Interviewer: What surface does this antibody Fv cover?

Designer: It covers a largely helical face of the ribonuclease VapC from Halobacteria, where aromatic and small residues lie beside an acidic stretch. All structures and binding outcomes here are computed, not measured.

Interviewer: The target sequence is: MKLLDTTFLIHYWAGREAVADYLEQHDESEFVTTTLNIKEIAVGRVMQERLNPHEIRSIFGWTTTIPFRSEHAFAAGELEAELRRNTDLNRDKINSLAGDLLIGAVARVEGATIVTRNTDDFRLLDGVAVDTY

The starting Fv is: VH: QVQLVQSGAEVKKPGASVKVSCKGSGYTFTNYYIHWVRQAPGQRLEWIGEINPKDGETKYNQKFKGRVTLTVDISASTAYMELSSLRSEDTAVYYCARAHPAKGFDIWGQGTLVTVSS VL: DVVMTQSPLSLPVTPGEPASISCRSSQSLTNLNPFYSLNWYLQKPGQSPQLLIYGVSRRFSGVPDRFSGSGSGTDFTLKISRVEAEDVGVYYCMQRNFAPATFGQGTKVEIK

In silico complex, binder last:
């Protein structure tokens, strides 16, 4: 199971070669994303005055969208607490990871590998498998 | 090995229906749309429609809307195309193909000849 | 429907010579999903179609580098730098950005 992060979805919509190559190399995998990633796409579209939910569903209809659930929230709490115990990270860095923490929690609970260009931030999250493209 | 295997050739009379099956193997069936395309003798390829195996959502070529029904059985990894009220001009080879999210129709079935004759 | 028009419809070629196939769409394909804009398929005699080129210019896995695609807007081209005997068949362009997905008439490439 591959959890496609927001930048992967943006690069797919842009037709980036690296995305096409990754999908070809992993065509045996189930491809998922989260409602959190869809929300991030929607923010960008609203700011451009171009939000169309039917368009978003059509472009990404080949993925399964996982809703954020209570078990994900408990896992996110664990991941944040683990980061707060790390003396090498300041509070501003931890706060900047707020979105990544939630996505990482979904990946950890669902047993998915996160596919992202932001590997350094996700690798801070214990028990979260990370891949890049 | 990734493949689509279709049901065998059929001979039908005008006014009958035909149901062609398309079984996928070697990949996650629900990750890919299934498209149906036909080719009458000496004619170009003609798109019939598509189905999303995740939710059964379909789109049809308007030419066939009302006569064609696309379905899936996820547990059997099988897609079906049913064409009703057959006419002689429906004589064709019918193909299923999977649509890769970035690569188009990357795997095709072997084709199913449907012959409509009196 | 988007009409796809191929030229030529018949293309006899001497082995080792280049070949070029044109495909024109009745409306622009460039402002939509880039991967769905234009694909090229080869149907060898007695076989199912097979994918050659996707996203205008990307070769599908296992397709030799003598095949290349190019174009934008309404005008697209498939080139074969040196035709081989295994390249005979009918070549189709296709778009799927607009429903219904549509194919060109086909270009029959044959050895003369």
């Amino acid at each position: 199971m591959k959890l496609l992060d927001t930048t992967f979805l943006i690069h797919y919509w842009a037709g980036r070669e690296a995305v096409a190559d990754y999908l070809e190399q992993h065509d045996e995998s189930e491809f998922v994303t989260t409602t959190l990633n869809i929300k991030e796409i929607a923010v960008g579209r609203v700011m451009q005055e171009r939000l169309n939910p039917h368009e978003i569903r059509s472009i990404f209809g080949w993925t399964t969208t996982i809703p954020f659930r209570s078990e994900h929230a408990f896992a996110a709490g664990e991941l944040e607490a683990e980061l707060r115990r790390n003396t090498d990270l300041n509070r501003d860095k931890i706060n900047s990871l707020a979105g990544d923490l939630l996505i990482g929690a979904v990946a950890r609970v669902e047993g998915a590998t996160i596919v992202t260009r932001n590997t350094d931030d996700f690798r801070l999250l214990d028990g979260v498998a990370v891949d890049t493209y | 090995q990734v493949q689509l295997v279709q049901s065998g050739a059929e001979v039908k009379k005008p006014g009958a229906s035909v149901k062609v099956s398309c079984k996928g193997s070697g990949y996650t069936f629900t990750n890919y749309y299934i498209h149906w395309v036909r080719q009458a003798p000496g004619q170009r390829l003609e798109w019939i429609g598509e189905i999303n195996p995740k939710d059964g959502e379909t789109k049809y070529n308007q030419k066939f809307k009302g006569r064609v029904t696309l379905t899936v059985d996820i547990s059997a990894s099988t897609a079906y195309m049913e064409l009703s009220s057959l006419r002689s001009e429906d004589t064709a080879v019918y193909y299923c193909a999977r649509a890769h999210p970035a690569k188009g129709f990357d795997i095709w079935g072997q084709g199913t000849l449907v012959t409509v004759s009196s | 429907d988007v009409v796809m028009t191929q030229s030529p419809l018949s293309l006899p070629v001497t082995p080792g010579e280049p070949a070029s196939i044109s495909c024109r769409s009745s409306q622009s394909l460039t402002n939509l999903n880039p991967f769905y804009s234009l694909n090229w398929y080869l149907q060898k005699p007695g076989q199912s179609p097979q994918l050659l080129i996707y996203g205008v210019s990307r070769r599908f896995s296992g397709v030799p580098d003598r095949f290349s695609g190019s174009g934008s807007g309404t005008d697209f081209t498939l080139k074969i730098s040196r035709v081989e005997a295994e390249d005979v068949g009918v070549y189709y362009c296709m778009q799927r950005n607009f429903a219904p997905a549509t194919f060109g008439q086909g270009t029959k490439v044959e050895i003369k």

How do we tell their residues apart?

Designer: Binder residues are marked heavy-chain or light-chain, and the rest are the target's. Numbering runs sequentially along each chain, following no antibody scheme.

Interviewer: What does light-chain F35T do? This CDR-L1 phenylalanine rests against Tyr12, Gly15 and Ala20.

Designer: The variant is expected to be a weaker binder. Threonine only grazes Tyr12 and Gly15, and is probably too short to cover the patch.

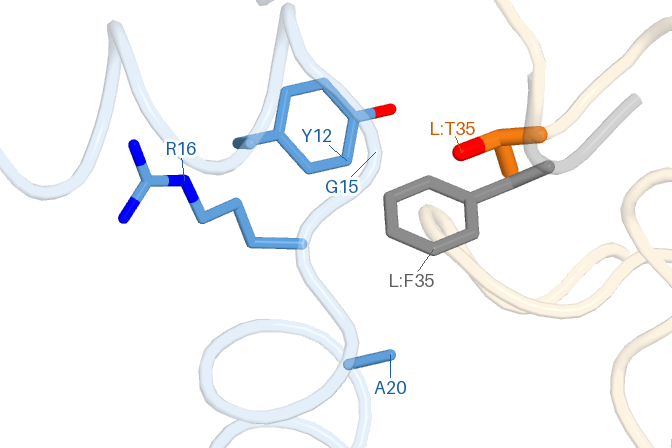
Light-chain F35T, old side chain gray and new orange, with the target's Tyr12, Gly15 and Ala20 in blue. Only one of the repeated predictions is pictured each time, with dashes for its possible hydrogen bonds; the text follows the consensus of the predictions, so the two can differ.

Interviewer: And light-chain S61Y, in CDR-L2, where serine hydrogen-bonds to Glu24?

Designer: Predicted binding is about the same, so serine stays. Tyrosine finds no lasting contact, suggesting that bond is dispensable.

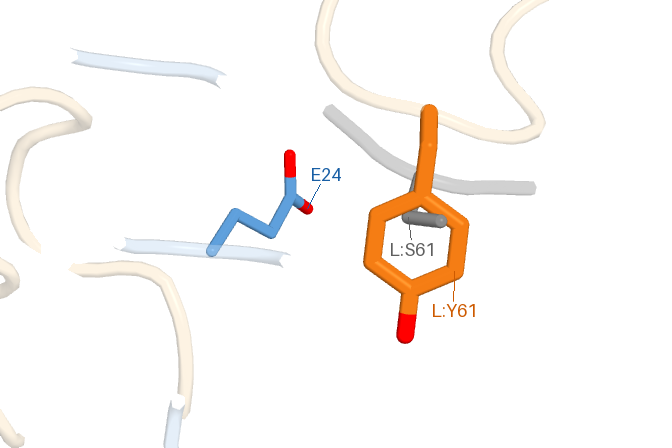
Light-chain S61Y with Glu24.

Interviewer: What if light-chain F35M puts methionine where the ring meets Tyr12, Gly15 and Ala20?

Designer: We expect a comparable binder, and phenylalanine remains. Methionine covers the same residues plus Val19, so nonpolar reach seems to matter more than aromaticity.

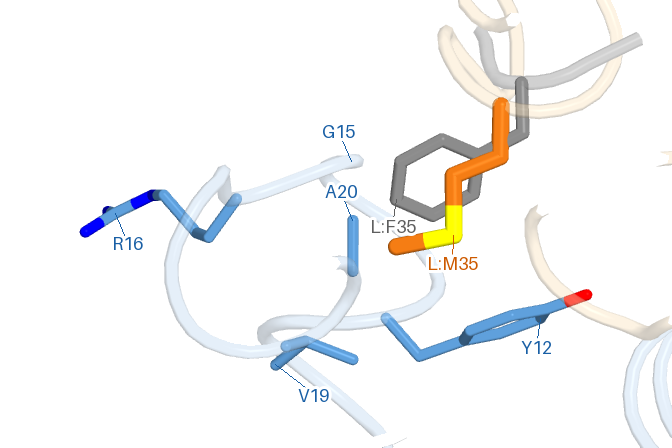
Light-chain F35M with Tyr12, Gly15, Val19 and Ala20.

Interviewer: How about heavy-chain K54M with light-chain F35V/Y36V?

Designer: The CDR-H2 lysine bonds to the Trp62 backbone and touches Thr63 and Thr64, the phenylalanine covers its patch, and the tyrosine brushes Tyr12. This is expected to be a far weaker binder. No reliable pose emerges, so contacts cannot apportion blame.

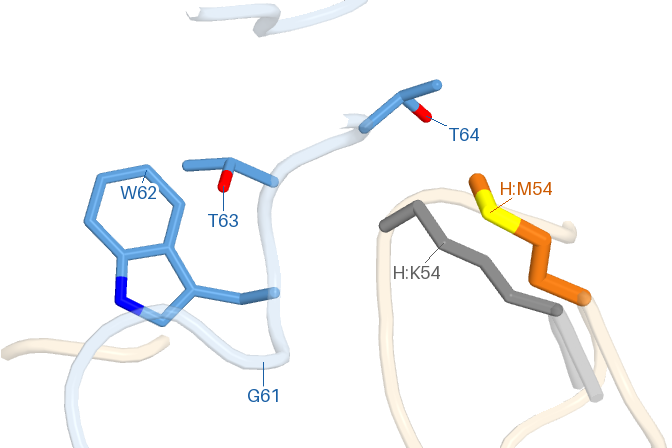
Heavy-chain K54M, laid onto the earlier pose, with Trp62, Thr63 and Thr64.

Interviewer: Heavy-chain K103R changes a CDR-H3 lysine lying against Glu24. What happens?

Designer: It is expected to be a stronger binder and becomes the parent sequence, on which further mutations are made. Arginine forms a salt bridge with Asp27, while heavy-chain His100 gains a hydrogen bond to Asp27 and light-chain Tyr54 one to Glu24. Arginine's broad charged tip probably suits this acidic stretch.

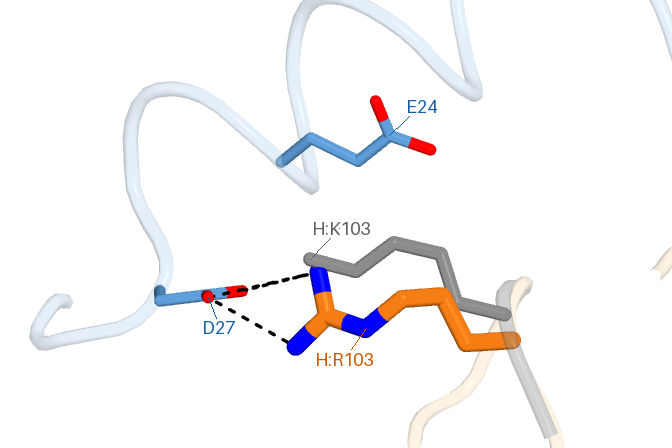
Heavy-chain K103R with Glu24 and Asp27.

Interviewer: And light-chain Y36V alone, given that the tyrosine only brushes Tyr12?

Designer: A weaker binder is expected. Valine makes no stable contact, but losing so faint a touch hardly explains the result.

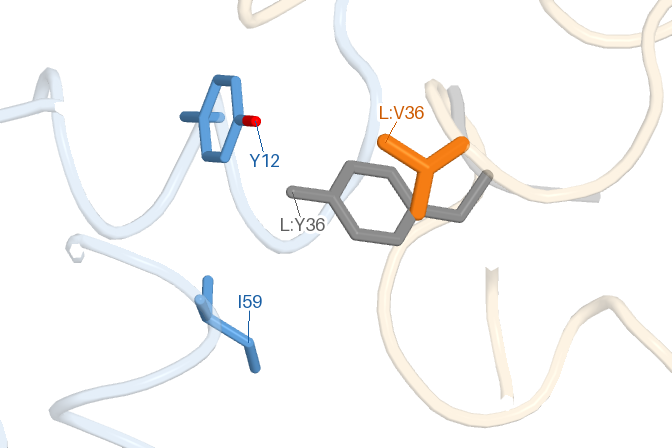
Light-chain Y36V with Tyr12 and Ile59.

Interviewer: What about heavy-chain Y32H, where the CDR-H1 tyrosine bonds to the Asp27 backbone?

Designer: Expected binding is essentially unchanged, and the parent sequence stands. Histidine merely skims Asp27, so the bond apparently adds little.

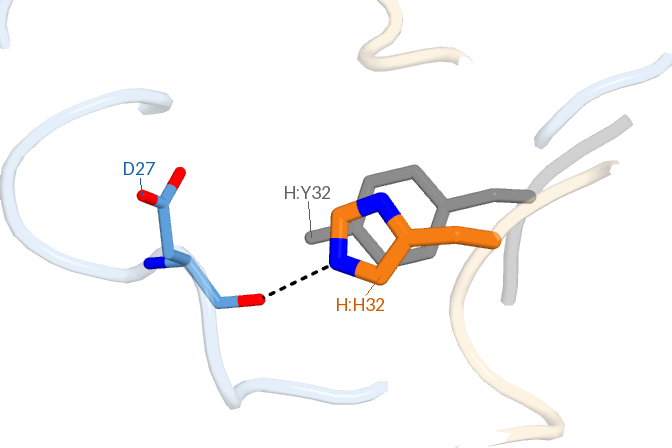
Heavy-chain Y32H with Asp27.

Interviewer: How does heavy-chain Y33I/K54R/R103Y fare?

Designer: In the parent sequence, the tyrosine touches Gly61, the lysine bonds to Thr64 and the Trp62 backbone, and the arginine pairs with Asp27. The prediction is a weaker binder. Heavy-chain Arg54 keeps both bonds, but isoleucine loses contact and the new tyrosine hydrogen-bonds to Glu24. Losing the salt bridge may contribute, though no mutation is isolated.

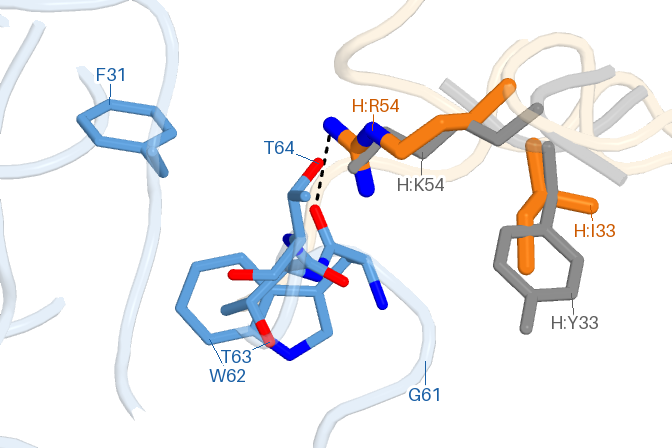
Heavy-chain Y33I/K54R with Gly61, Trp62 and Thr64.

Interviewer: And light-chain F35Y/Y54K/R58Y?

Designer: Besides the phenylalanine on the Tyr12 patch, this replaces a framework tyrosine bonded to Glu24 and a CDR-L2 arginine salt-bridged to Glu17, Asp21 and Glu24. It is expected to be a weaker binder. Light-chain Tyr35 adds a bond to the Arg16 backbone and the lysine pairs with Glu24, but light-chain Tyr58 holds nothing steadily. The lost bridges plausibly outweigh the gains.

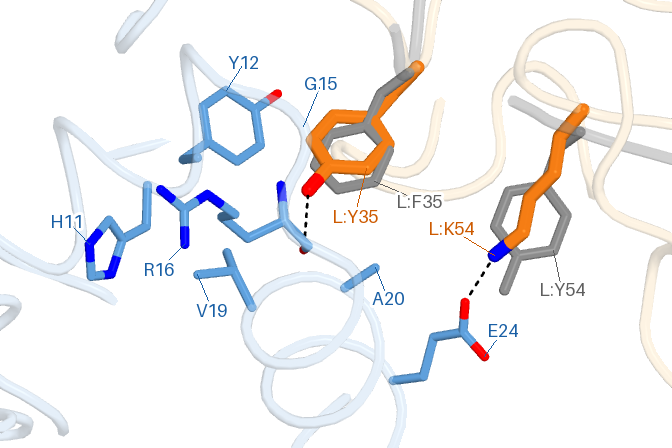
Light-chain F35Y/Y54K with Tyr12, Arg16, Ala20 and Glu24.

Interviewer: Heavy-chain H100N replaces the histidine that leans on Leu23 and bonds to Asp27. What follows?

Designer: We expect a weaker binder. Asparagine scarcely reaches Leu23 and Glu24, and heavy-chain Arg103 switches from Asp27 to Glu24. The ring seems to offer packing and hydrogen bonding together.

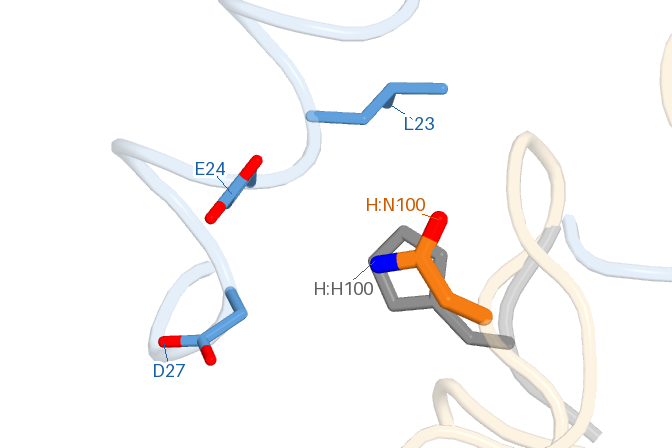
Heavy-chain H100N with Leu23, Glu24 and Asp27.

Interviewer: What of light-chain P34A, where proline sits against Ala14 and Gly15?

Designer: It is expected to bind about equally well, and proline is retained. Alanine makes only glancing contact from Trp13 to Gly15, so close packing there appears optional.

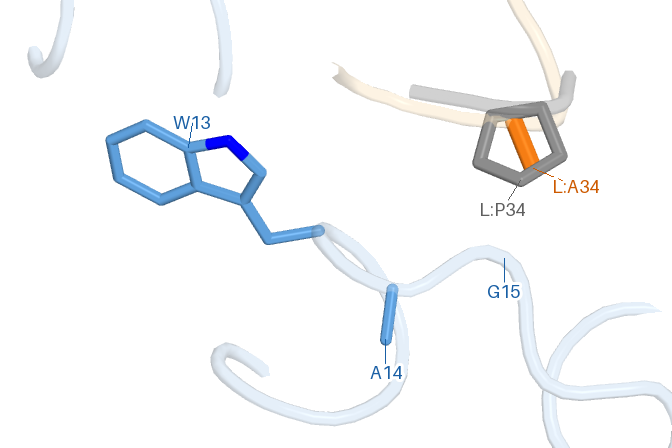
Light-chain P34A with Trp13, Ala14 and Gly15.

Interviewer: And light-chain N33T? In the parent sequence, this asparagine just grazes Tyr12, Trp13 and Ile59.

Designer: A stronger binder is expected, and it becomes the parent sequence. Threonine bonds to the Tyr12 and Trp13 backbones and nestles against Trp13. Nearby, light-chain Leu32 meets Glu55 and Ile59, and light-chain Tyr36 bonds to the Ile59 backbone. The compact, branched side chain may help seat the whole loop.

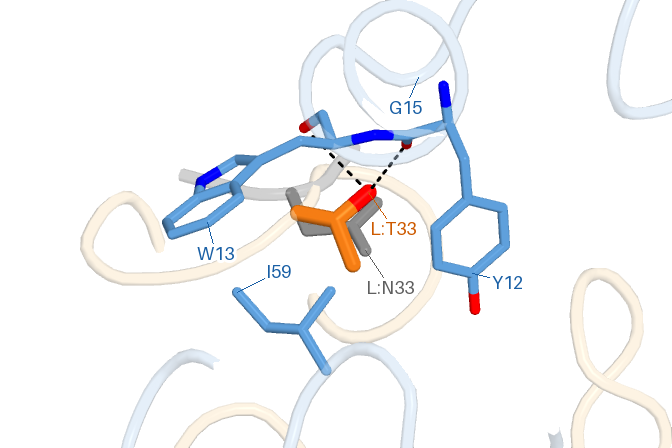
Light-chain N33T with Tyr12, Trp13 and Ile59.

Interviewer: What does light-chain P34G do at the proline against Ala14 and Gly15?

Designer: That variant is expected to be a weaker binder. Glycine gains a backbone bond to Trp13, while heavy-chain contacts rearrange. Since alanine is tolerated, albeit in an earlier parent sequence, the cost may be extra loop flexibility.

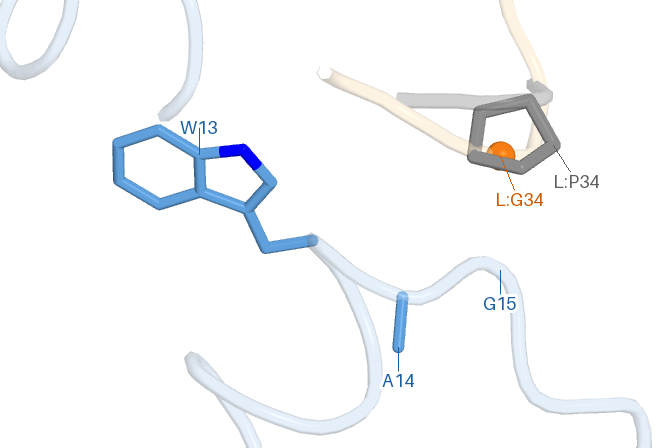
Light-chain P34G with Trp13, Ala14 and Gly15.

Interviewer: How about heavy-chain N31K/K59Y with light-chain R58Q?

Designer: The asparagine bonds to the Glu28 and Ser29 backbones, the lysine skims Ser58, and the arginine bridges Glu17, Asp21 and Glu24. A far weaker binder is predicted. Heavy-chain Lys31 finds backbone bonds at His26, Asp27 and Ser29, the tyrosine has no steady partner, and glutamine only rests on Glu17. Suspicion again falls on the lost arginine, though it never changes alone.

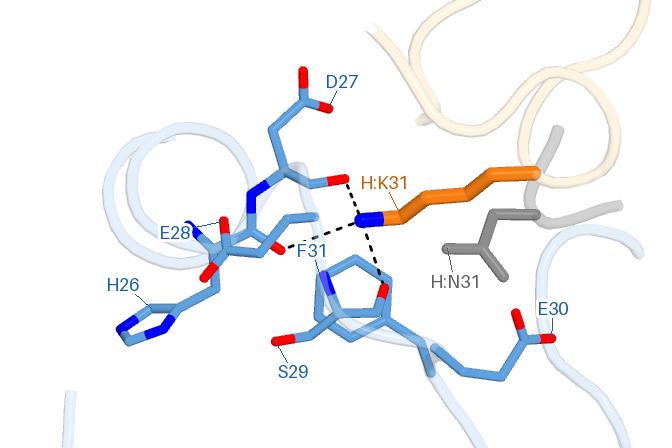
Heavy-chain N31K with His26, Asp27, Glu28 and Ser29.

Interviewer: And heavy-chain A102V with light-chain N31G/L32G?

Designer: The CDR-H3 alanine touches Ala20, the asparagine brushes Glu55, and the leucine lies against Glu55 and Ile59. This is expected to be a stronger binder, and all three mutations enter the parent sequence. Valine spans Ala20 and Leu23, the glycines make little contact, and light-chain Tyr36 gains a bond to Tyr12. Fuller nonpolar packing or a relaxed CDR-L1 could be responsible, but their shares are unknown.

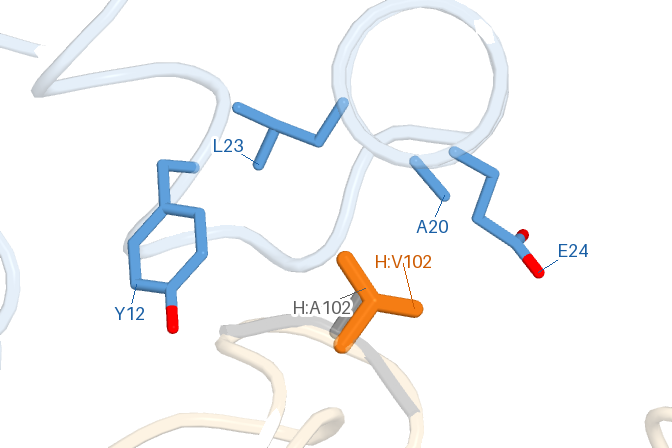
Heavy-chain A102V with Ala20 and Leu23.

Interviewer: What about heavy-chain T28S with light-chain P34G/Y36N?

Designer: The threonine grazes Glu28, the proline meets Ala14 and Gly15, and the tyrosine bonds to Tyr12 and the Ile59 backbone. The expectation is a weaker binder. Glycine again bonds to the Trp13 backbone, while serine and asparagine lack stable contacts. Earlier variants make both light-chain mutations plausible causes.

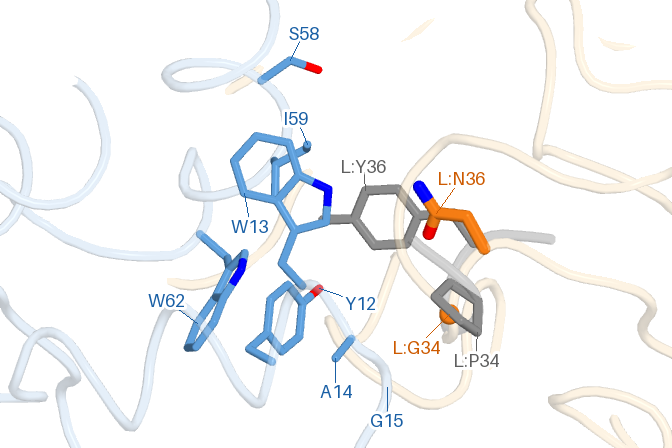
Light-chain P34G/Y36N with Tyr12, Trp13 and Ile59.

Interviewer: Which design comes out best?

Designer: The one carrying heavy-chain A102V/K103R and light-chain N31G/L32G/N33T. Its interface is confidently modelled, and it is expected to be a far stronger binder than the start.

Its sequence is: VH: QVQLVQSGAEVKKPGASVKVSCKGSGYTFTNYYIHWVRQAPGQRLEWIGEINPKDGETKYNQKFKGRVTLTVDISASTAYMELSSLRSEDTAVYYCARAHPVRGFDIWGQGTLVTVSS VL: DVVMTQSPLSLPVTPGEPASISCRSSQSLTGGTPFYSLNWYLQKPGQSPQLLIYGVSRRFSGVPDRFSGSGSGTDFTLKISRVEAEDVGVYYCMQRNFAPATFGQGTKVEIK

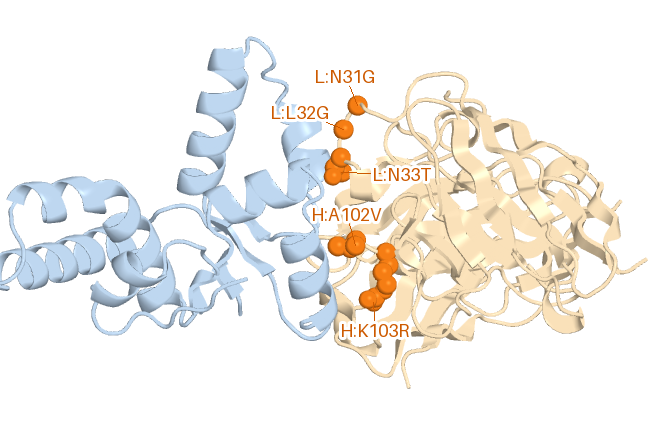
The final complex, target pale blue and binder pale orange, with mutated side chains as orange spheres.

Interviewer: So what does this target want from a binder?

Designer: Along the acidic stretch, the predictions favor arginines: heavy-chain Arg103 for Glu24 and Asp27, and probably light-chain Arg58 for Glu17, Asp21 and Glu24, with heavy-chain His100 spanning Leu23 and Asp27. Around Ala20 they favor nonpolar cover, from phenylalanine or methionine at light-chain 35 and possibly valine at heavy-chain 102. Near Tyr12 and Trp13 they favor hydrogen bonding from light-chain Thr33 and Tyr36.

They disfavor short replacements at light-chain 35 and 36, glycine at light-chain 34, asparagine at heavy-chain 100, and combinations that remove either arginine. A new hydrogen bond alone does not ensure stronger predicted binding.